User: A phenylalanine sits in a loop just past a helix in this target, a chemotaxis protein from Paraburkholderia, or possibly one domain of it. What does an antibody Fv need in order to bind there?

Target sequence: MTNQITLEALQSLTHDQIARRLVLLSRVNETAMENAERFSDEAAKIAALARAIRRSGVSLVDRVAMLETIEQLATHAESEAALDRNCIEYFCDCTPDQWDYLEHQLNSTSDTLTTH

Starting Fv: VH: EVQLVQSGAEVKKPGSSVKVSCKASGGTFRNYAISWVRQAPGQGLEWMGGIAPSRGLTNYAQKFQGRVTITADESTSTAYMELSSLRSEDTAVYYCARFDLLTIVFDIWGQGTLVTVSS VL: NFMLTQPHSVSESPGKTVTISCTRSSGSIDDDYVYWYQQRPGSAPTTVIYRDDERPSGVPDRFSGSIDSSSNSASLTISGLKTEDEADYYCQSFDKSVRSLVFGGGTKLTVL

A model of the two together, with the target as the first chain:
Amino acid sequence: MTNQITLEALQSLTHDQIARRLVLLSRVNETAMENAERFSDEAAKIAALARAIRRSGVSLVDRVAMLETIEQLATHAESEAALDRNCIEYFCDCTPDQWDYLEHQLNSTSDTLTTH
Amino acid sequence: EVQLVQSGAEVKKPGSSVKVSCKASGGTFRNYAISWVRQAPGQGLEWMGGIAPSRGLTNYAQKFQGRVTITADESTSTAYMELSSLRSEDTAVYYCARFDLLTIVFDIWGQGTLVTVSS
Amino acid sequence: NFMLTQPHSVSESPGKTVTISCTRSSGSIDDDYVYWYQQRPGSAPTTVIYRDDERPSGVPDRFSGSIDSSSNSASLTISGLKTEDEADYYCQSFDKSVRSLVFGGGTKLTVL
Repeated sequence: MTNQITLEALQSLTHDQIARRLVLLSRVNETAMENAERFSDEAAKIAALARAIRRSGVSLVDRVAMLETIEQLATHAESEAALDRNCIEYFCDCTPDQWDYLEHQLNSTSDTLTTH
Repeated sequence: EVQLVQSGAEVKKPGSSVKVSCKASGGTFRNYAISWVRQAPGQGLEWMGGIAPSRGLTNYAQKFQGRVTITADESTSTAYMELSSLRSEDTAVYYCARFDLLTIVFDIWGQGTLVTVSS
Repeated sequence: NFMLTQPHSVSESPGKTVTISCTRSSGSIDDDYVYWYQQRPGSAPTTVIYRDDERPSGVPDRFSGSIDSSSNSASLTISGLKTEDEADYYCQSFDKSVRSLVFGGGTKLTVL
């Protein structure tokens, strides 16, 4: 509401703090893109194995082996997702609450300025 | 059996820098983070920061922002902590500790590295 | 940012039970896990309790951890005290708001 509160929020960030956060956001985005590609590839393999299991002519032994492979792929994907989540949660040099607060303040200032 | 083996004791002058290494012997950093914790003589444990090497993510305690740099080399399973602009109050034992990112536990501590800052 | 407050020292006789408290100054003790470390003189810390109340392999079951939400605190309880339990004990938690590890000030346990 008051411009002083919004200006103080902007003034609380040094040039070095802004630069560090931009580098961190870039690293988080790159990690997220790599993880999305990995999950897409793993999901494609699971889907292909599931289709192969349903085709006629596949032996019971081969179906069991394909089901075991699906389980291994899914378990691996689950572990990698947990690893990524915990890396970001515990070892990212930023705080989501502080980022959400600052983004909220900046958006409120921008909305106030643009509506006039 | 995995151990964290740290570099040897160092004596430094005020204003200089120190770089302490922490090597995972018999293991790897995959699925782990390395935190650095120091302990001044007769004092408690103080967290400095850490790194998750497989993702290149770092986290520093605000007290050490600008003075500490934590890096890792996955190919050698070695993490490093560099503290610059040393002062006499930086005299401490510096520990590395391995954090399991899947179970959320510190499971192994290094033996500690004494850094003495004196003129 | 919060602090974890521990008593500076506690003492008790062999065979008895001691409880070391760890009180969180702001926010809730339930917001993240509490960990406990034992540090014998001249040695690195070792984990004796993780994730509030779990014991690593090799830690005797006479060590236990607990959380008391009403007093905003965690506790380490050591029953059947032995002389080798004489050490410094630290609690630790995470402050997710600033993504920092927070240690308590430490408690010297004397067994005599």

Model: Every structure here is computed, and each substitution's effect is inferred from a predicted interface rather than measured. Antibody residues carry VH or VL and are numbered sequentially along each chain; all others belong to the target.

User: Compare a variant carrying VH R55→L and VH L101→I with the start. Which binds more tightly?

Model: The start is predicted to, so it stays. One substitution removes a positive charge from CDR-H2, and the other moves a side-chain branch closer to the CDR-H3 backbone. Neither design is placed reliably on the target, so contacts cannot explain the drop.

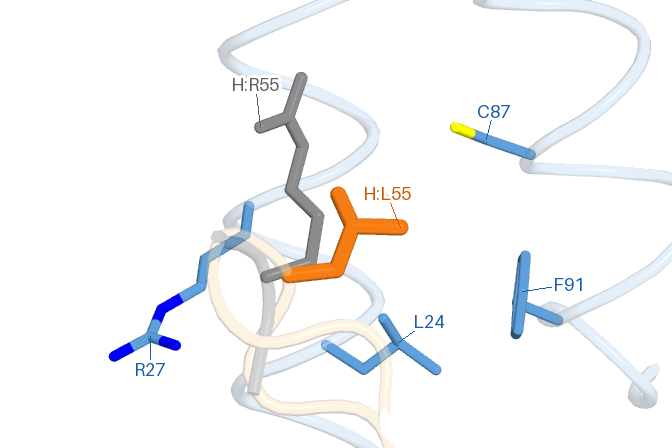
VH R55→L near target L24, R27, C87 and F91, with the old binder laid onto the new pose, the old side chain gray, the new one orange and target residues blue. The close-ups each come from a single predicted structure, whose polar contacts are dashed; the text goes by what most predictions agree on, which may be fewer bonds.

User: Could VH R30→K boost affinity?

Model: No, predicted binding stays about level, and the start is kept. Lysine preserves the positive charge at this CDR-H1 position, and the pose remains uncertain.

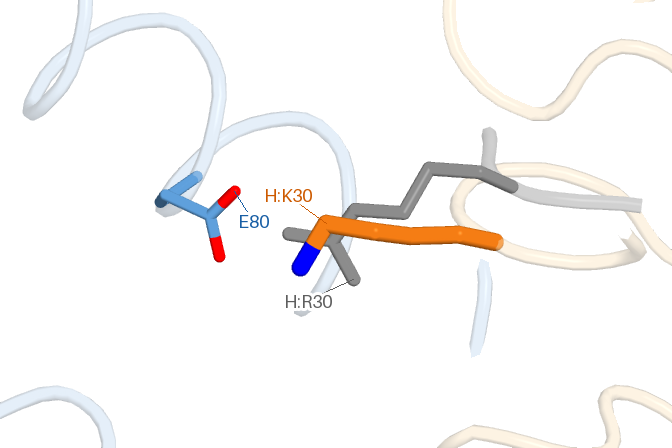
VH R30→K with target E80.

User: What are VH G50→W and VL R99→K likely to do to binding?

Model: They are predicted to enhance it, giving the best design so far. A credible pose appears, with VH W50 in CDR-H2 resting against target Y90 and F91, the loop phenylalanine. VL K99 in CDR-L3 hydrogen-bonds to the backbone of target E89 and touches Y90 and D93. Tryptophan plausibly suits the aromatic pair, and lysine the acidic surroundings, but this step cannot divide the credit.

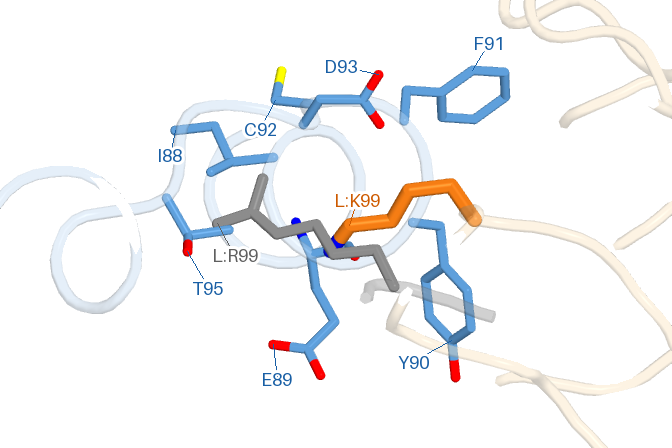
VL R99→K with target residues I88 through D93.

User: Which binds more tightly, that design or its VH A33→G variant?

Model: That design, by prediction, so alanine stays. Its methyl group in CDR-H1 lies against target F91, and with glycine the pose becomes uncertain. Lost contact or added flexibility may be responsible, at least with these neighbours.

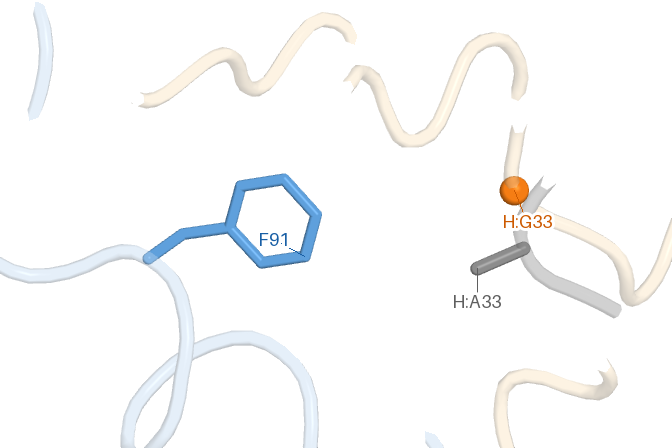
VH A33→G with target F91.

User: Could VH R30→H strengthen binding?

Model: Yes, it is expected to, and it is carried forward. The arginine forms a salt bridge with target E80, whereas histidine hydrogen-bonds to that glutamate and sits against it. The compact ring may fit this pose better than a long, mobile side chain.

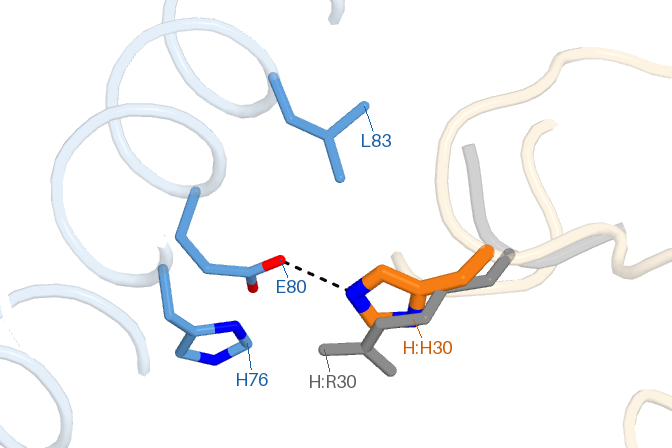
VH R30→H with target H76, E80 and L83.

User: What should VH R55→P with VL K99→I do?

Model: Diminish predicted binding sharply, so neither is kept. VH R55 forms a salt bridge with target E80 and touches L83 and C87, though it lies near the like-charged R38. VL K99 bonds to the backbone of target E89 and contacts D93. Neither new side chain can make those polar interactions, which may be why the variant has no dependable pose.

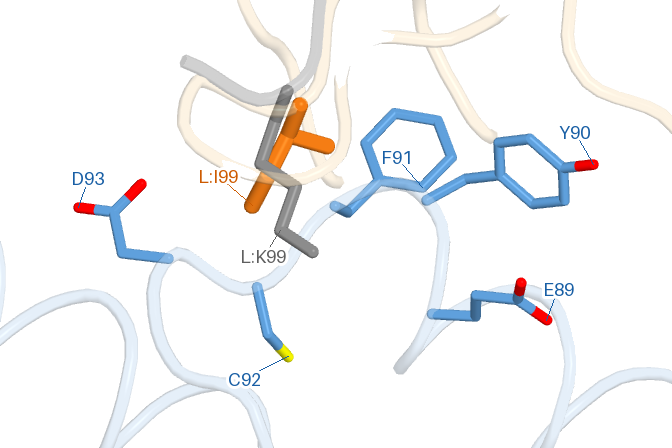
VL K99→I with target E89 through D93, the variant laid onto the earlier design's pose.

User: Compare VH W50→G plus VH I104→P with the best design so far. Which holds on more tightly?

Model: The best design so far, by a wide predicted margin. Glycine only grazes target F91, where tryptophan covers both Y90 and F91. In CDR-H3, VH I104 lies against target N86 and Y90, while proline keeps only Y90. Both substitutions give up contact, and the pair is dropped.

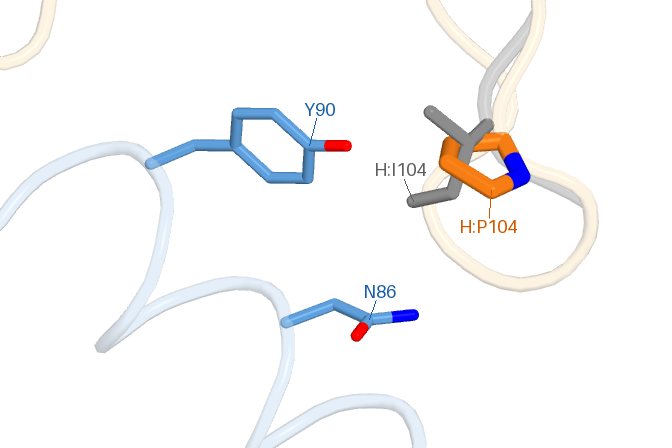
VH I104→P with target N86 and Y90.

User: Could VH W50→G boost affinity alongside VH I104→L?

Model: No, modelled binding falls, and this pair is dropped too. Glycine again just brushes target F91, and leucine keeps N86 but loses Y90. VH L101 gains contact with target C87 and F91, and VL D32 gains a hydrogen bond to Y90. Since this step and the previous one share the glycine, the smaller loss suggests that leucine is better tolerated than proline, which constrains the backbone.

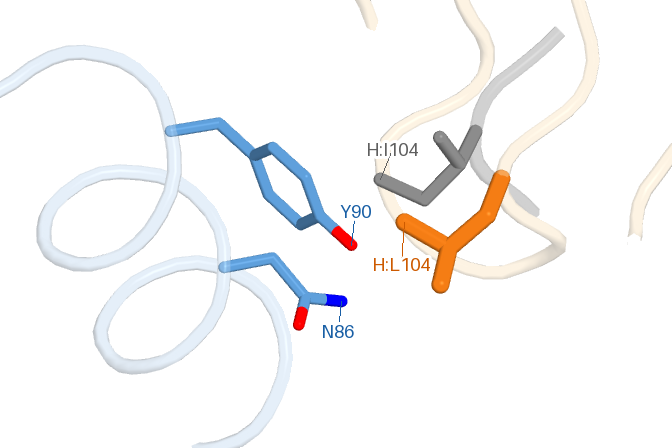
VH I104→L with target N86 and Y90.

User: What is the likely effect of VH A33→G together with VH W50→G?

Model: Stronger predicted binding, making this the best design so far. Both glycines only skim target F91, as does the alanine in this comparison, and the tryptophan's aromatic contacts are gone. The pose shifts: VH N31 now meets target L83, VH A52 meets C87, and VH L57 trades F91 for I88. VH H30 loses its bond to target E80, and VH R55 leaves L83.

VH A33→G is unfavorable while the tryptophan is present, so context matters. Trimming both side chains may let the Fv settle in a way that trimming one does not.

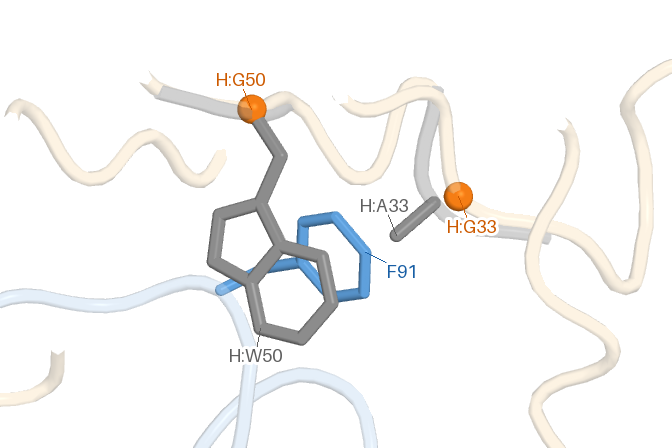
VH W50→G and VH A33→G with target F91, the old binder laid onto the new pose.

User: Which is tighter, this design or one adding VH N59→Y and VH L102→Y?

Model: This design is predicted to be far tighter, and it stays. VH N59 hydrogen-bonds to the backbone of target Y90 and nestles against F91, C92 and D93, while VH L102 rests on the helix at S79 and L83. With the tyrosines, no reliable pose emerges, perhaps because one or both rings are too bulky.

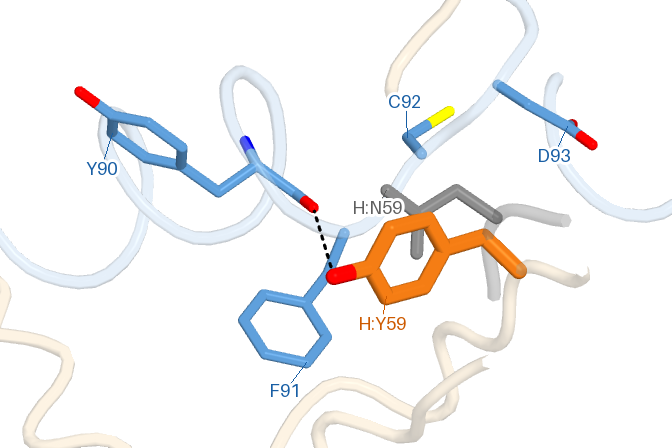
VH N59→Y with target Y90, F91, C92 and D93.

User: Could VH R55→D improve binding?

Model: No, predicted binding drops steeply, so arginine stays. In the shifted pose it forms salt bridges with target E34 and D84 and lies along T31 and C87, with R38 still close. Aspartate might suit R38, but it is short and would face two acidic residues. That probably explains why the pose is no longer well defined.

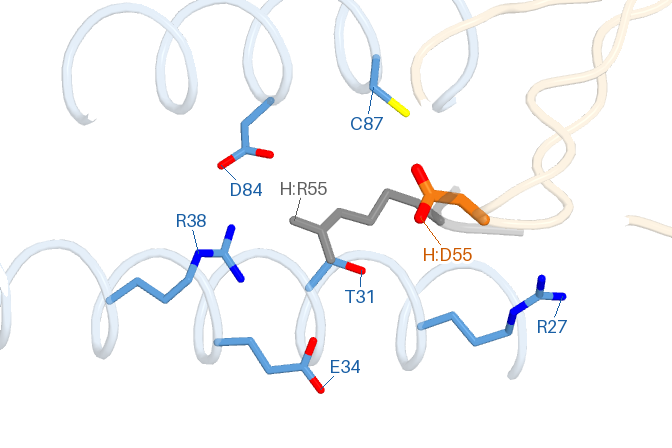
VH R55→D with target T31, E34, R38, D84 and C87.

User: What are VH N59→V and VL F94→I likely to do?

Model: Greatly weaken modelled binding, so both are set aside. Valine's side chain cannot replace the asparagine's hydrogen bond to the target Y90 backbone, and isoleucine removes a CDR-L3 ring that leans on Y90. The placement becomes uncertain, and either loss could be the cause.

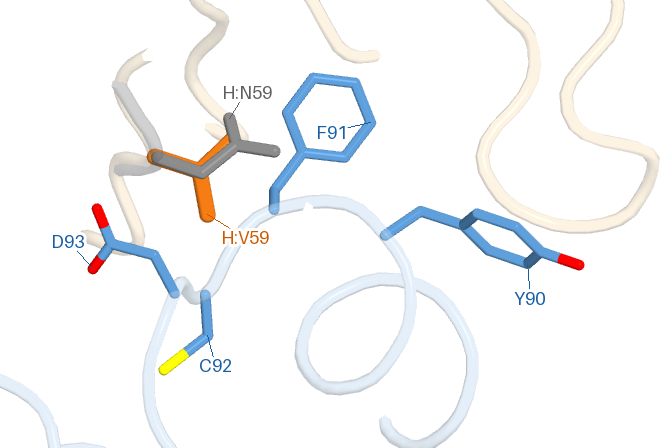
VH N59→V with target Y90 through D93, the variant laid onto the earlier design's pose.

User: Compare VH I51→Y with the best design so far. Which binds more tightly?

Model: Neither; the predictions look equivalent, and isoleucine is retained. Both side chains hardly reach target F91, which may explain the tolerance, although VH A52 loses its contact with C87.

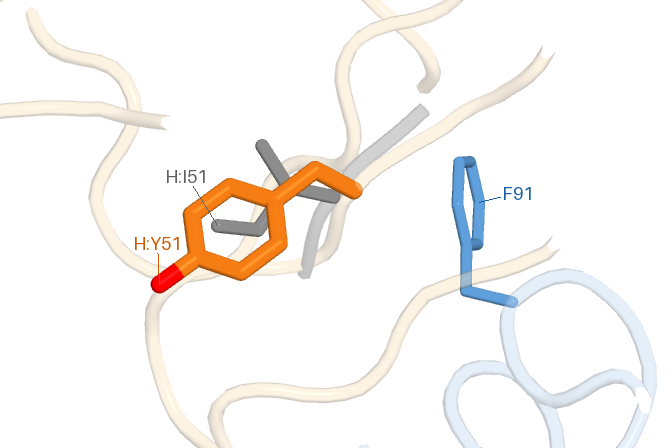
VH I51→Y with target F91.

User: Could VH N31→I with VH F99→M raise affinity?

Model: No, computed binding is much weaker, and neither is kept. VH N31 rests on target L83, which isoleucine scarcely reaches. VH F99 in CDR-H3 contacts target Y90 and F91, but methionine keeps only F91. VH L57 gains F91, yet VH R55 leaves T31, and hydrogen bonds from VH T58 to R20 and the VH Y60 backbone to D93 disappear. These indirect losses may matter as much as the local ones.

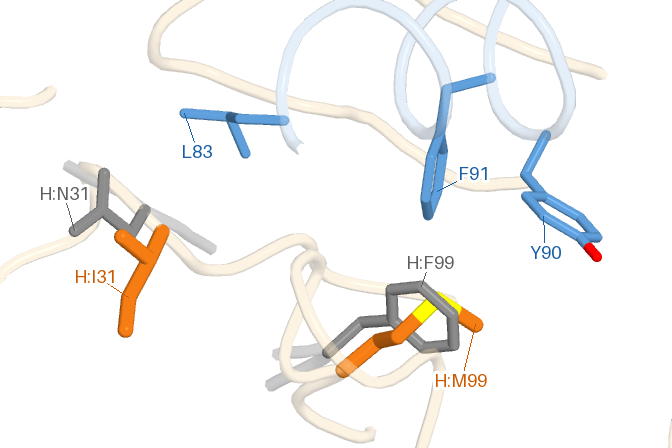
VH F99→M and VH N31→I with target L83, Y90 and F91.

User: What are VH H30→R and VH F99→Q likely to do?

Model: Enhance predicted binding, and both are carried forward. Neither residue at VH 30 has a steady target contact in this pose. Glutamine, like methionine, keeps target F91 and loses Y90. VH L57 gains F91, the VH T58 backbone bonds to R20, and VH Q65 exchanges contact with Q17 for a hydrogen bond to D93. VH L101 and VH L102 lose packing against N86 and S79, respectively. The new hydrogen bonds may outweigh those losses, but neither substitution is isolated.

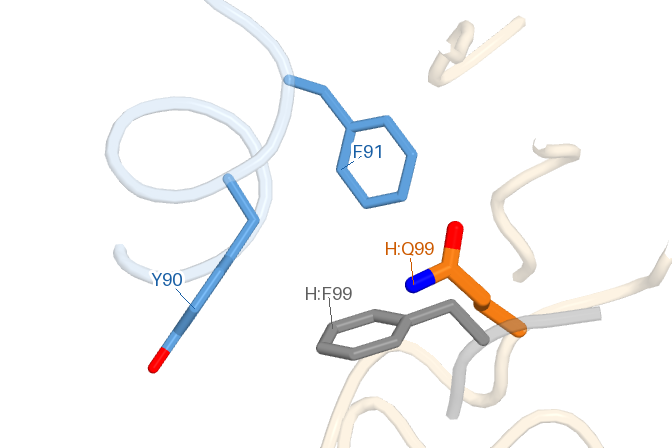
VH F99→Q with target Y90 and F91.

User: Which design ranks highest overall?

Model: That one, which differs from the start by VH A33→G, VH F99→Q and VL R99→K. It is predicted to bind far better than the start, with moderate confidence in its interface.

Its sequence: VH: EVQLVQSGAEVKKPGSSVKVSCKASGGTFRNYGISWVRQAPGQGLEWMGGIAPSRGLTNYAQKFQGRVTITADESTSTAYMELSSLRSEDTAVYYCARQDLLTIVFDIWGQGTLVTVSS VL: NFMLTQPHSVSESPGKTVTISCTRSSGSIDDDYVYWYQQRPGSAPTTVIYRDDERPSGVPDRFSGSIDSSSNSASLTISGLKTEDEADYYCQSFDKSVKSLVFGGGTKLTVL

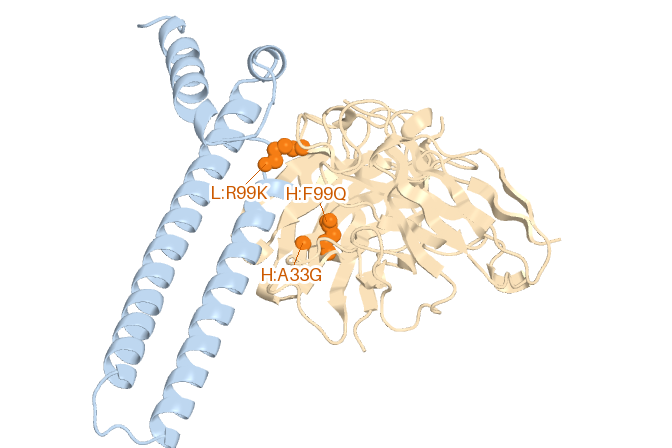
The whole final complex, with the target pale blue, the binder pale orange and side chains that differ from the start as orange spheres.

User: So what does this target want from a binder?

Model: The predictions favor a largely hydrophobic cradle for target Y90 and F91. VH A52, VH L57 and VH L101 surround F91 together with the polar VH Q99, while VH I104 and VL F94 meet Y90 and VL D32 hydrogen-bonds to it. Around that core they favor hydrogen bonds to the target backbone from VH T58, a compact amide at VH 59 and lysine at VL 99, plus a long positive side chain at VH 55 for target E34 and D84. Glycines at VH 33 and VH 50 are favored as a pair.

The clearest thing to avoid is aspartate at VH 55. Proline at VH 104 also fares poorly, as do leucine or proline at VH 55 and tyrosine or valine at VH 59, though those predictions all come from paired substitutions.